# Side-chain replacements in a nanobody against a DUF982 protein

The target was a DUF982 domain-containing protein from the Rhizobium/Agrobacterium group, possibly a single domain of it. Its binding site combined an N-terminal strand with a helical surface, where lysine and arginine lay among hydrophobic and acidic residues.

Target sequence: MADIIEVDFKLVWRYPVFIRTAESDEQCIGGPDAALDALNHGWSTVRGGGYFEAKRRCVDALRRRGSAELARQRFIQAAMAAGVLA

The binder was a 123-residue nanobody with this starting sequence: EVQLVESGGGVVQPGGSLRLSCAASGFTISDRPMYWYRQAAGIERELIASIYGPNVIDYVDSVKGRFTISRDNSENTMYLQMNSLRAEDTGLYYCTADDVLTSGGRVKIIQYWGQGTLVTVSS

Predicted structure:
């Protein structure tokens, strides 16, 4: 059994986060939705510290049970640890 | 096809213990965020425990210290060890897993659900 949870609102961080992965030039990550996409696709061959915490906080924000700013902070930490923070 | 199958529910006395299992097929659980929910009669489903990899585990206050979430990657199975059970813990327990999809600038979260296993705590 599966439920589809549509995220029909846009959470936008006051300040975006810029990353650069091996698969792309600089990307502008403007919110938890884009952050989850980056974490789930082409992130890094070696996951750094904070990878799962960033995913948790982004999911929590999109499910309206967590702070978008906390998700941003944790995403920055994961990007730094993975060496992809631009 | 993704399937989640819960087992291990039953009838226990207050103070007793149960271990619930959630056997997964159609995906590998080791990297996936997974959850336990419970539902008492007439109440919305309540998230009670989550696991996001080896060290990102969270509980609601009402079960913290009594329940332990864990997983065995070799068996592709998640567990919930429930100790010091109380009447308030009676309910239908579900395991879930999230998948996050992006398409055209929109995000879908697909939440897979098991069918539930019943826990009854009565004297």
């Amino acid at each position: 059994m599966a439920d589809i949870i549509e995220v029909d609102f846009k959470l936008v961080w006051r300040y975006p986060v810029f990353i650069r992965t091996a698969e792309s030039d600089e990307q502008c990550i403007g919110g938890p939705d884009a952050a989850l996409d980056a974490l789930n696709h082409g992130w890094s061959t070696v996951r750094g510290g904070g990878y799962f915490e960033a995913k948790r906080r982004c999911v929590d924000a999109l499910r309206r049970r967590g702070s978008a700013e906390l998700a941003r902070q944790r995403f920055i930490q994961a990007a730094m640890a993975a060496g992809v923070l631009a | 096809e993704v399937q989640l199958v819960e087992s291990g529910g039953g009838v226990v006395q207050p103070g007793g213990s149960l271990r619930l299992s959630c056997a997964a097929s159609g995906f590998t659980i080791s990297d996936r965020p997974m959850y336990w929910y419970r539902q008492a009669a007439g109440i919305e489903r309540e998230l009670i425990a989550s696991i996001y990899g080896p060290n990102v585990i969270d509980y609601v206050d009402s079960v913290k210290g009594r329940f332990t979430i864990s997983r065995d990657n070799s068996e592709n199975t998640m567990y919930l060890q429930m100790n010091s059970l109380r009447a308030e813990d009676t309910g239908l327990y579900y395991c879930t897993a999230d998948d996050v999809l992006t398409s055209g600038g929109r995000v879908k979260i697909i939440q897979y659900w098991g069918q539930g296993t019943l826990v009854t705590v009565s004297s």

All structures and binding effects described here were computed, not measured. Residues are numbered sequentially along each chain, without an antibody numbering scheme.

In the starting model, the binder's CDR3 and adjoining framework paired with the target's N-terminal stretch through backbone hydrogen bonds. CDR2 lay against the helix carrying target F52 and R56, while binder D31, D58 and D98 formed salt bridges with target R47, R56 and R63, respectively. Each candidate carried one replacement and was compared with the parent, the best design up to that point.

## 1. V56M

V56M, in CDR2, was predicted to make the nanobody bind much more weakly. Valine had nestled against target F52, E53 and R56, whereas the methionine candidate could not be placed reliably on the target. A compact, branched side chain may have suited this helical surface better than a long, flexible one.

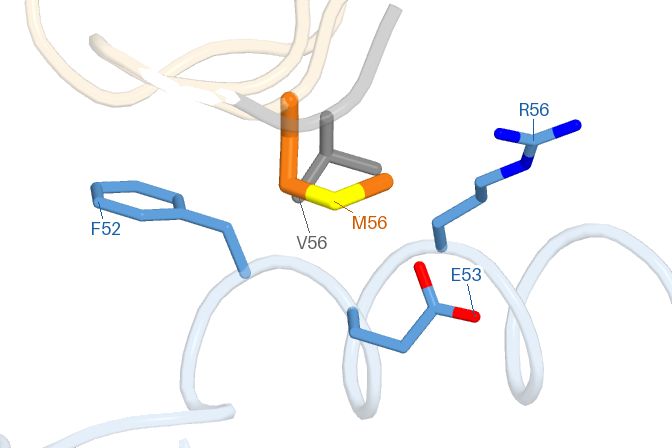
V56M is shown with the old side chain in gray, the new one in orange, and target F52, E53 and R56 in blue. Here and below, any dashes link polar atoms that lie close in one sampled model; a bond that most other predictions lack is treated as absent in the text.

## 2. Y35P

The CDR1 replacement Y35P was expected to reduce affinity sharply. Tyrosine had only grazed target V59, R63 and R65, yet proline left the binding mode uncertain. Proline removes both the aromatic ring and a backbone hydrogen-bond donor, so it may have disturbed the nanobody's own structure.

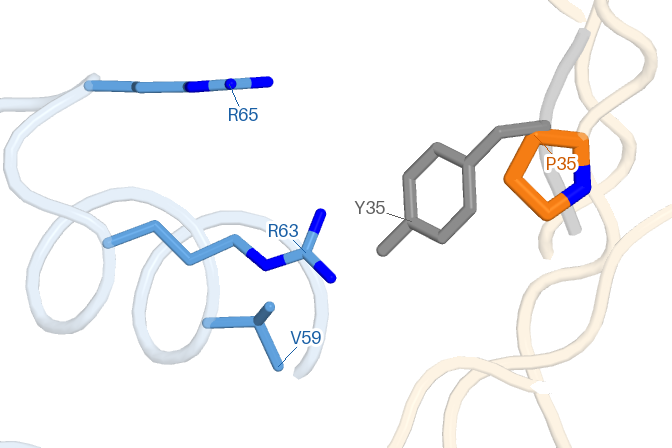
Y35P is shown with target V59, R63 and R65.

## 3. Y52L

With Y52L in CDR2, predicted binding was far weaker. The binder's tyrosine had rested on target R56, and no dependable complex emerged with leucine. An aromatic ring offers arginine a flat, electron-rich face, which leucine probably could not replace.

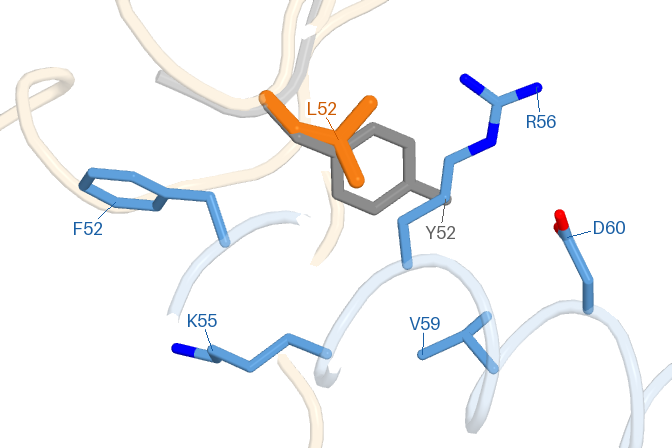
Y52L appears beside target F52, K55, R56, V59 and D60.

## 4. P54N

P54N, also in CDR2, left predicted affinity essentially unchanged, and the parent was kept. Proline had touched target F52, while asparagine found no lasting partner. That hydrophobic contact apparently contributed little.

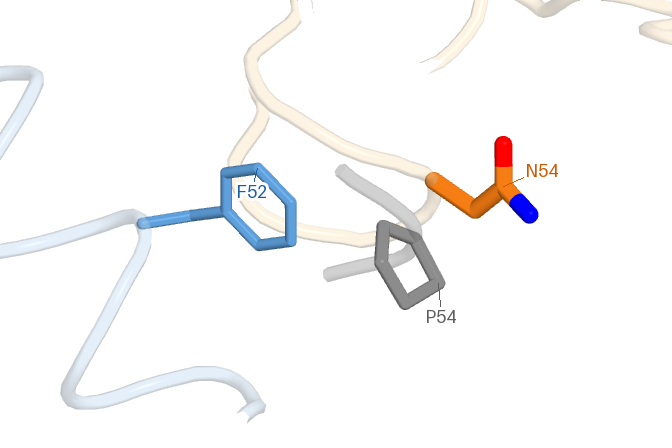
P54N is shown near target F52.

## 5. D31Y

D31Y, in CDR1, was expected neither to help nor to hurt and was not adopted. Tyrosine exchanged the salt bridge to target R47 for packing against R47 and F52, plus a backbone hydrogen bond to K55. Elsewhere, binder Y37 and Q111 lost their hydrogen bonds to target R65 and R63, and binder V56 lost contact with target E53. The gains and losses may have cancelled.

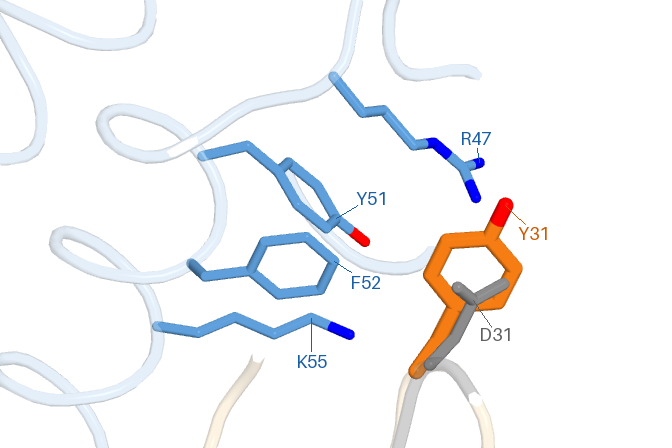
D31Y is shown with target R47, Y51, F52 and K55.

## 6. Q111W

The candidate carrying Q111W in CDR3 was predicted to bind much more weakly. Glutamine had paired its backbone with target D3 and hydrogen-bonded to target R63. With tryptophan, the model settled on no trustworthy arrangement, perhaps because the rigid ring fitted poorly where the target's strand and helix met.

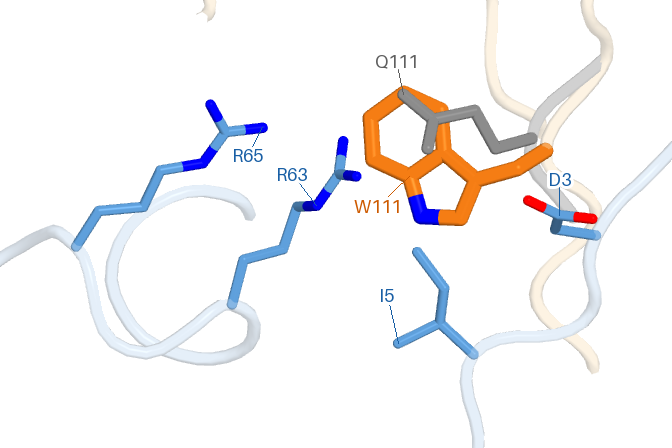
Q111W is overlaid on the parent's pose, with target D3, I5, R63 and R65.

## 7. P54V

Predicted binding held about level with P54V in CDR2, so the parent stayed. Valine gave up proline's contact with target F52, although binder Y52 now reached that ring. Binder S50 also gained a hydrogen bond to target R56, and binder D58 a salt bridge to target R57. Together with P54N, this suggested a tolerant position, and it showed that extra modelled contacts need not improve a design.

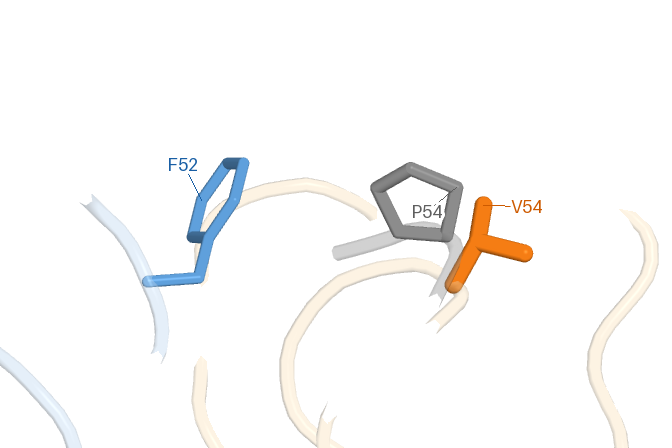
P54V appears next to target F52.

## 8. D31W

D31W, in CDR1, made no appreciable difference to expected affinity and was set aside. Like tyrosine, tryptophan replaced the salt bridge with packing against target R47 and F52 and a backbone hydrogen bond to K55. Binder V56 lost contact with target E53, and binder V107 lost its packing and backbone bond with target V7. Both aromatic replacements seemed to trade contacts in one place for contacts in another.

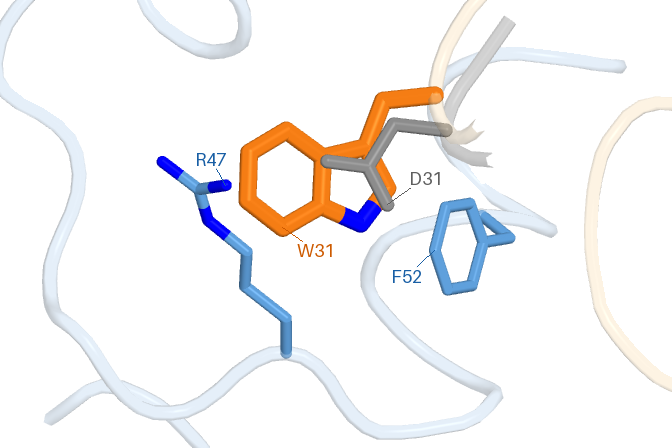
D31W is shown with target R47 and F52.

## 9. G53M

G53M, in CDR2, was expected to hurt binding severely. Glycine had just brushed target F52, and the methionine candidate had no well-defined position on the target. The loop may have needed glycine's small size or its freedom to adopt unusual backbone angles.

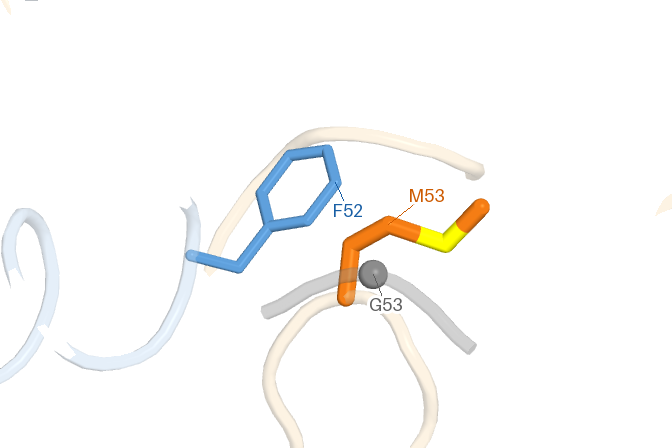
G53M is shown beside target F52.

## 10. R32W

With R32W in CDR1, the nanobody was predicted to bind much more tightly, and this candidate became the parent. Neither arginine nor tryptophan kept a consistent contact with the target, so direct interactions did not explain the gain.

Nearby, binder S50 gained a hydrogen bond to target R56, and binder Y52 gained packing against target F52 and a hydrogen bond to K55. Binder D31 lost its salt bridge to target R47, and binder T102 its hydrogen bond to target D37. Tryptophan may have helped seat the neighboring loops, or removing a positive charge may have eased the approach to a basic helix.

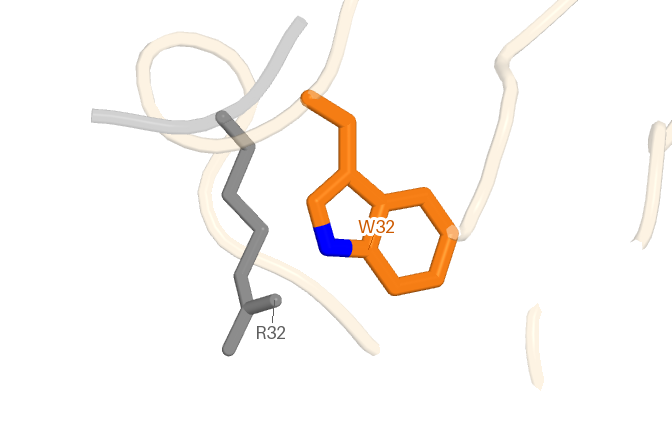
R32W is shown with no target residue near enough to draw.

## 11. T28S

Adding the CDR1 replacement T28S to the new parent had no clear effect on predicted affinity, and it was not retained. Neither threonine nor serine engaged the target persistently, so the lost methyl group probably mattered little.

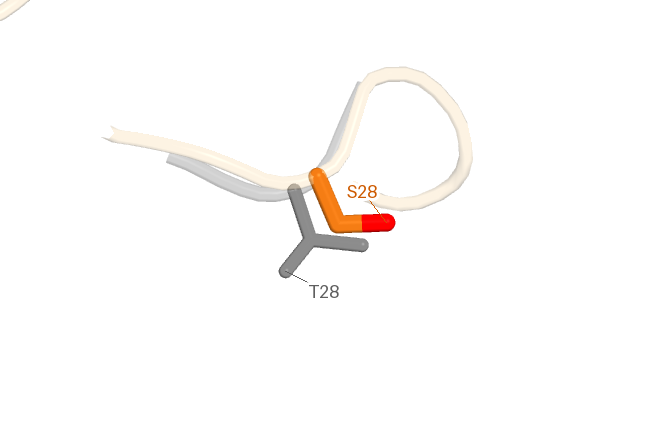
T28S is shown without target residues, as none lay close enough.

## 12. Y52R

A large drop in affinity was predicted for Y52R in CDR2. The parent's tyrosine had lain against target F52, K55 and R56 and hydrogen-bonded to K55. Arginine kept only the packing with target R56 and brought a positive charge close to it.

Binder Y37 and L47 lost their contacts with target R65, and binder S50 its bond to target R56. New contacts from binder D31 to target K55, and from binder W32 to target K55 and V59, evidently did not compensate. Since leucine had also fared badly, losing tyrosine's ring was the likely shared cause, here compounded by repulsion.

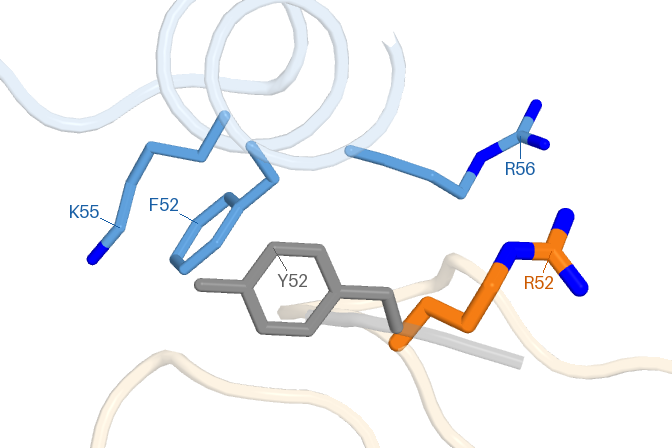
Y52R appears with target F52, K55 and R56.

## 13. Q111N

Q111N, in CDR3, was expected to reduce affinity. Asparagine preserved the backbone bond with target D3 but, being one methylene shorter, apparently could not reach target R63. Binder Y37 and L47 also let go of target R65, and binder S50 lost its bond to target R56, while binder D31 gained interactions with target R47 and K55, and binder R45 with target D3.

Alongside Q111W, this suggested that glutamine's length and slim shape suited the position. The missing bond to target R63 was probably not the whole explanation, since D31Y had lost it without a net penalty.

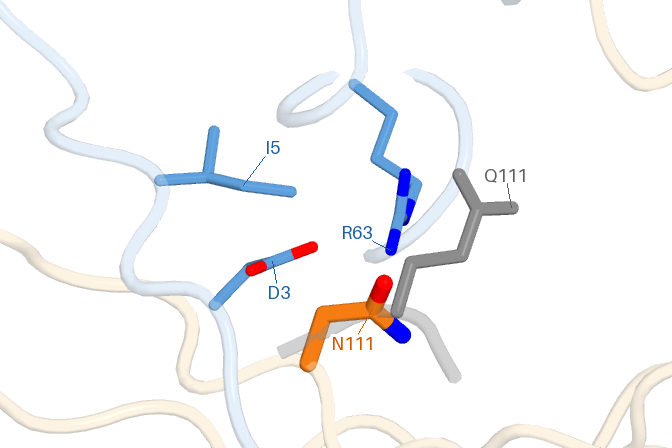
Q111N is shown with target D3, I5 and R63.

## 14. I109L

The CDR3 candidate I109L was predicted to bind more weakly. Leucine retained the backbone bond with target I5 and the packing against I5 and R63, but the nanobody shifted on the target. Binder D31 picked up target R47 and K55, and binder V100 picked up target L36, while binder Y37 and L47 lost target R65 and binder S50 lost its bond to target R56. Isoleucine branches next to the backbone and favors strands, which may have held the parent's alignment.

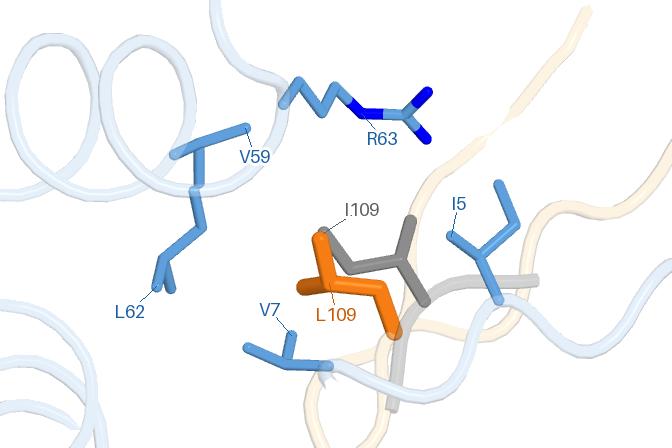
I109L is shown among target I5, V7, V59, L62 and R63.

## 15. Y35V

Y35V, in CDR1, was expected to weaken binding greatly. In this parent, tyrosine leaned on target R56, and with valine no convincing complex formed. Because valine and proline both fared poorly, loss of the large aromatic side chain was a likelier common explanation than proline's backbone constraints.

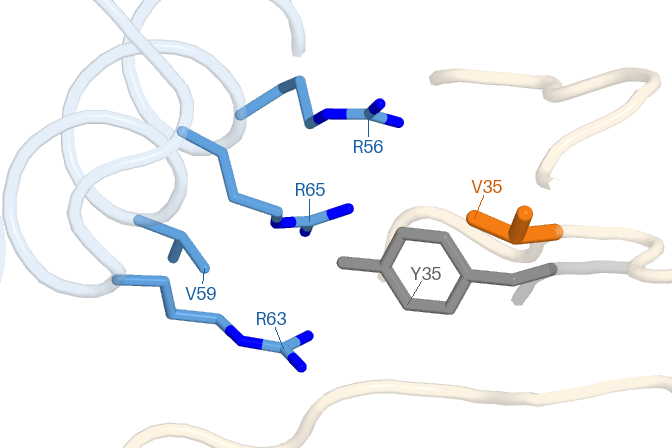
Y35V appears with target R56, V59, R63 and R65.

## 16. P33I

P33I, in CDR1, was expected to enhance affinity, and it joined R32W in the parent. Proline had made no sustained contact, whereas isoleucine packed against target R56 and V59. Its branched hydrocarbon side chain plausibly matched the patch formed by the valine and the nonpolar stem of the arginine.

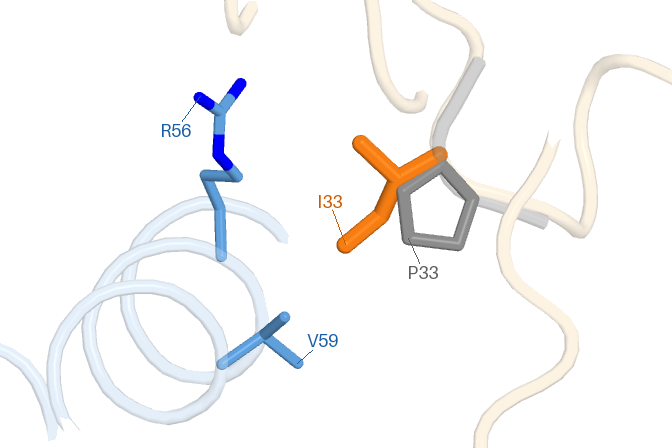
P33I is shown with target R56 and V59.

## 17. T28S

Tried on the updated parent, T28S left predicted binding about the same and was not kept. Both side chains still lacked a stable target contact, consistent with this CDR1 position lying outside the interface.

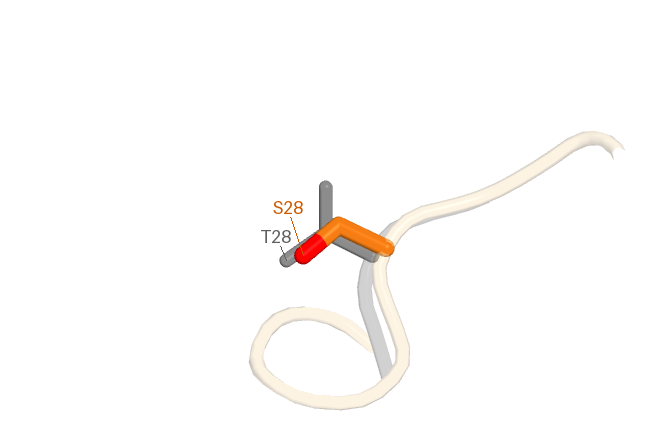
T28S appears with no target residue within drawing range.

## The final design

The best design was candidate 16, carrying R32W and P33I. It was predicted to bind much more tightly than the starting nanobody, with a confidently modelled interface.

Final sequence: EVQLVESGGGVVQPGGSLRLSCAASGFTISDWIMYWYRQAAGIERELIASIYGPNVIDYVDSVKGRFTISRDNSENTMYLQMNSLRAEDTGLYYCTADDVLTSGGRVKIIQYWGQGTLVTVSS

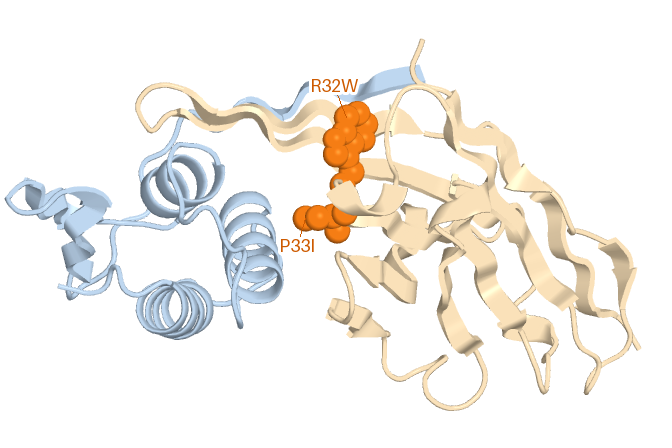
The final complex is shown with the target in pale blue, the binder in pale orange, and the replaced side chains, W32 and I33, as orange spheres.

## What the predictions favored

Along the target's N-terminal stretch, the predictions favored backbone pairing, with binder V107, I109, Q111 and W113 bonded to target V7, I5, D3 and M1, respectively. Side-chain shape mattered too: isoleucine was preferred at binder position 109 and glutamine at 111, even over their closest relatives.

Against the basic helix, the favored binder had tyrosines at 35 and 52, glycine at 53, a compact valine at 56 and a branched hydrophobic isoleucine at 33. Tryptophan at binder position 32 gave the largest predicted gain, apparently indirectly.

Polar groups completed the modelled interface, although these positions were never varied. Binder D58 paired with target R56 and R57, and binder D98 with target R63. Binder Y37 and S50 hydrogen-bonded to target R65 and R56, and binder T102 to target D37, N40 and H41.

Binder positions 28, 31 and 54 tolerated the replacements tried without benefiting from them. The predictions argued against removing the binder's tyrosines at 35 and 52, placing positive charge beside target R56, or adding bulk at binder positions 53, 56 and 111.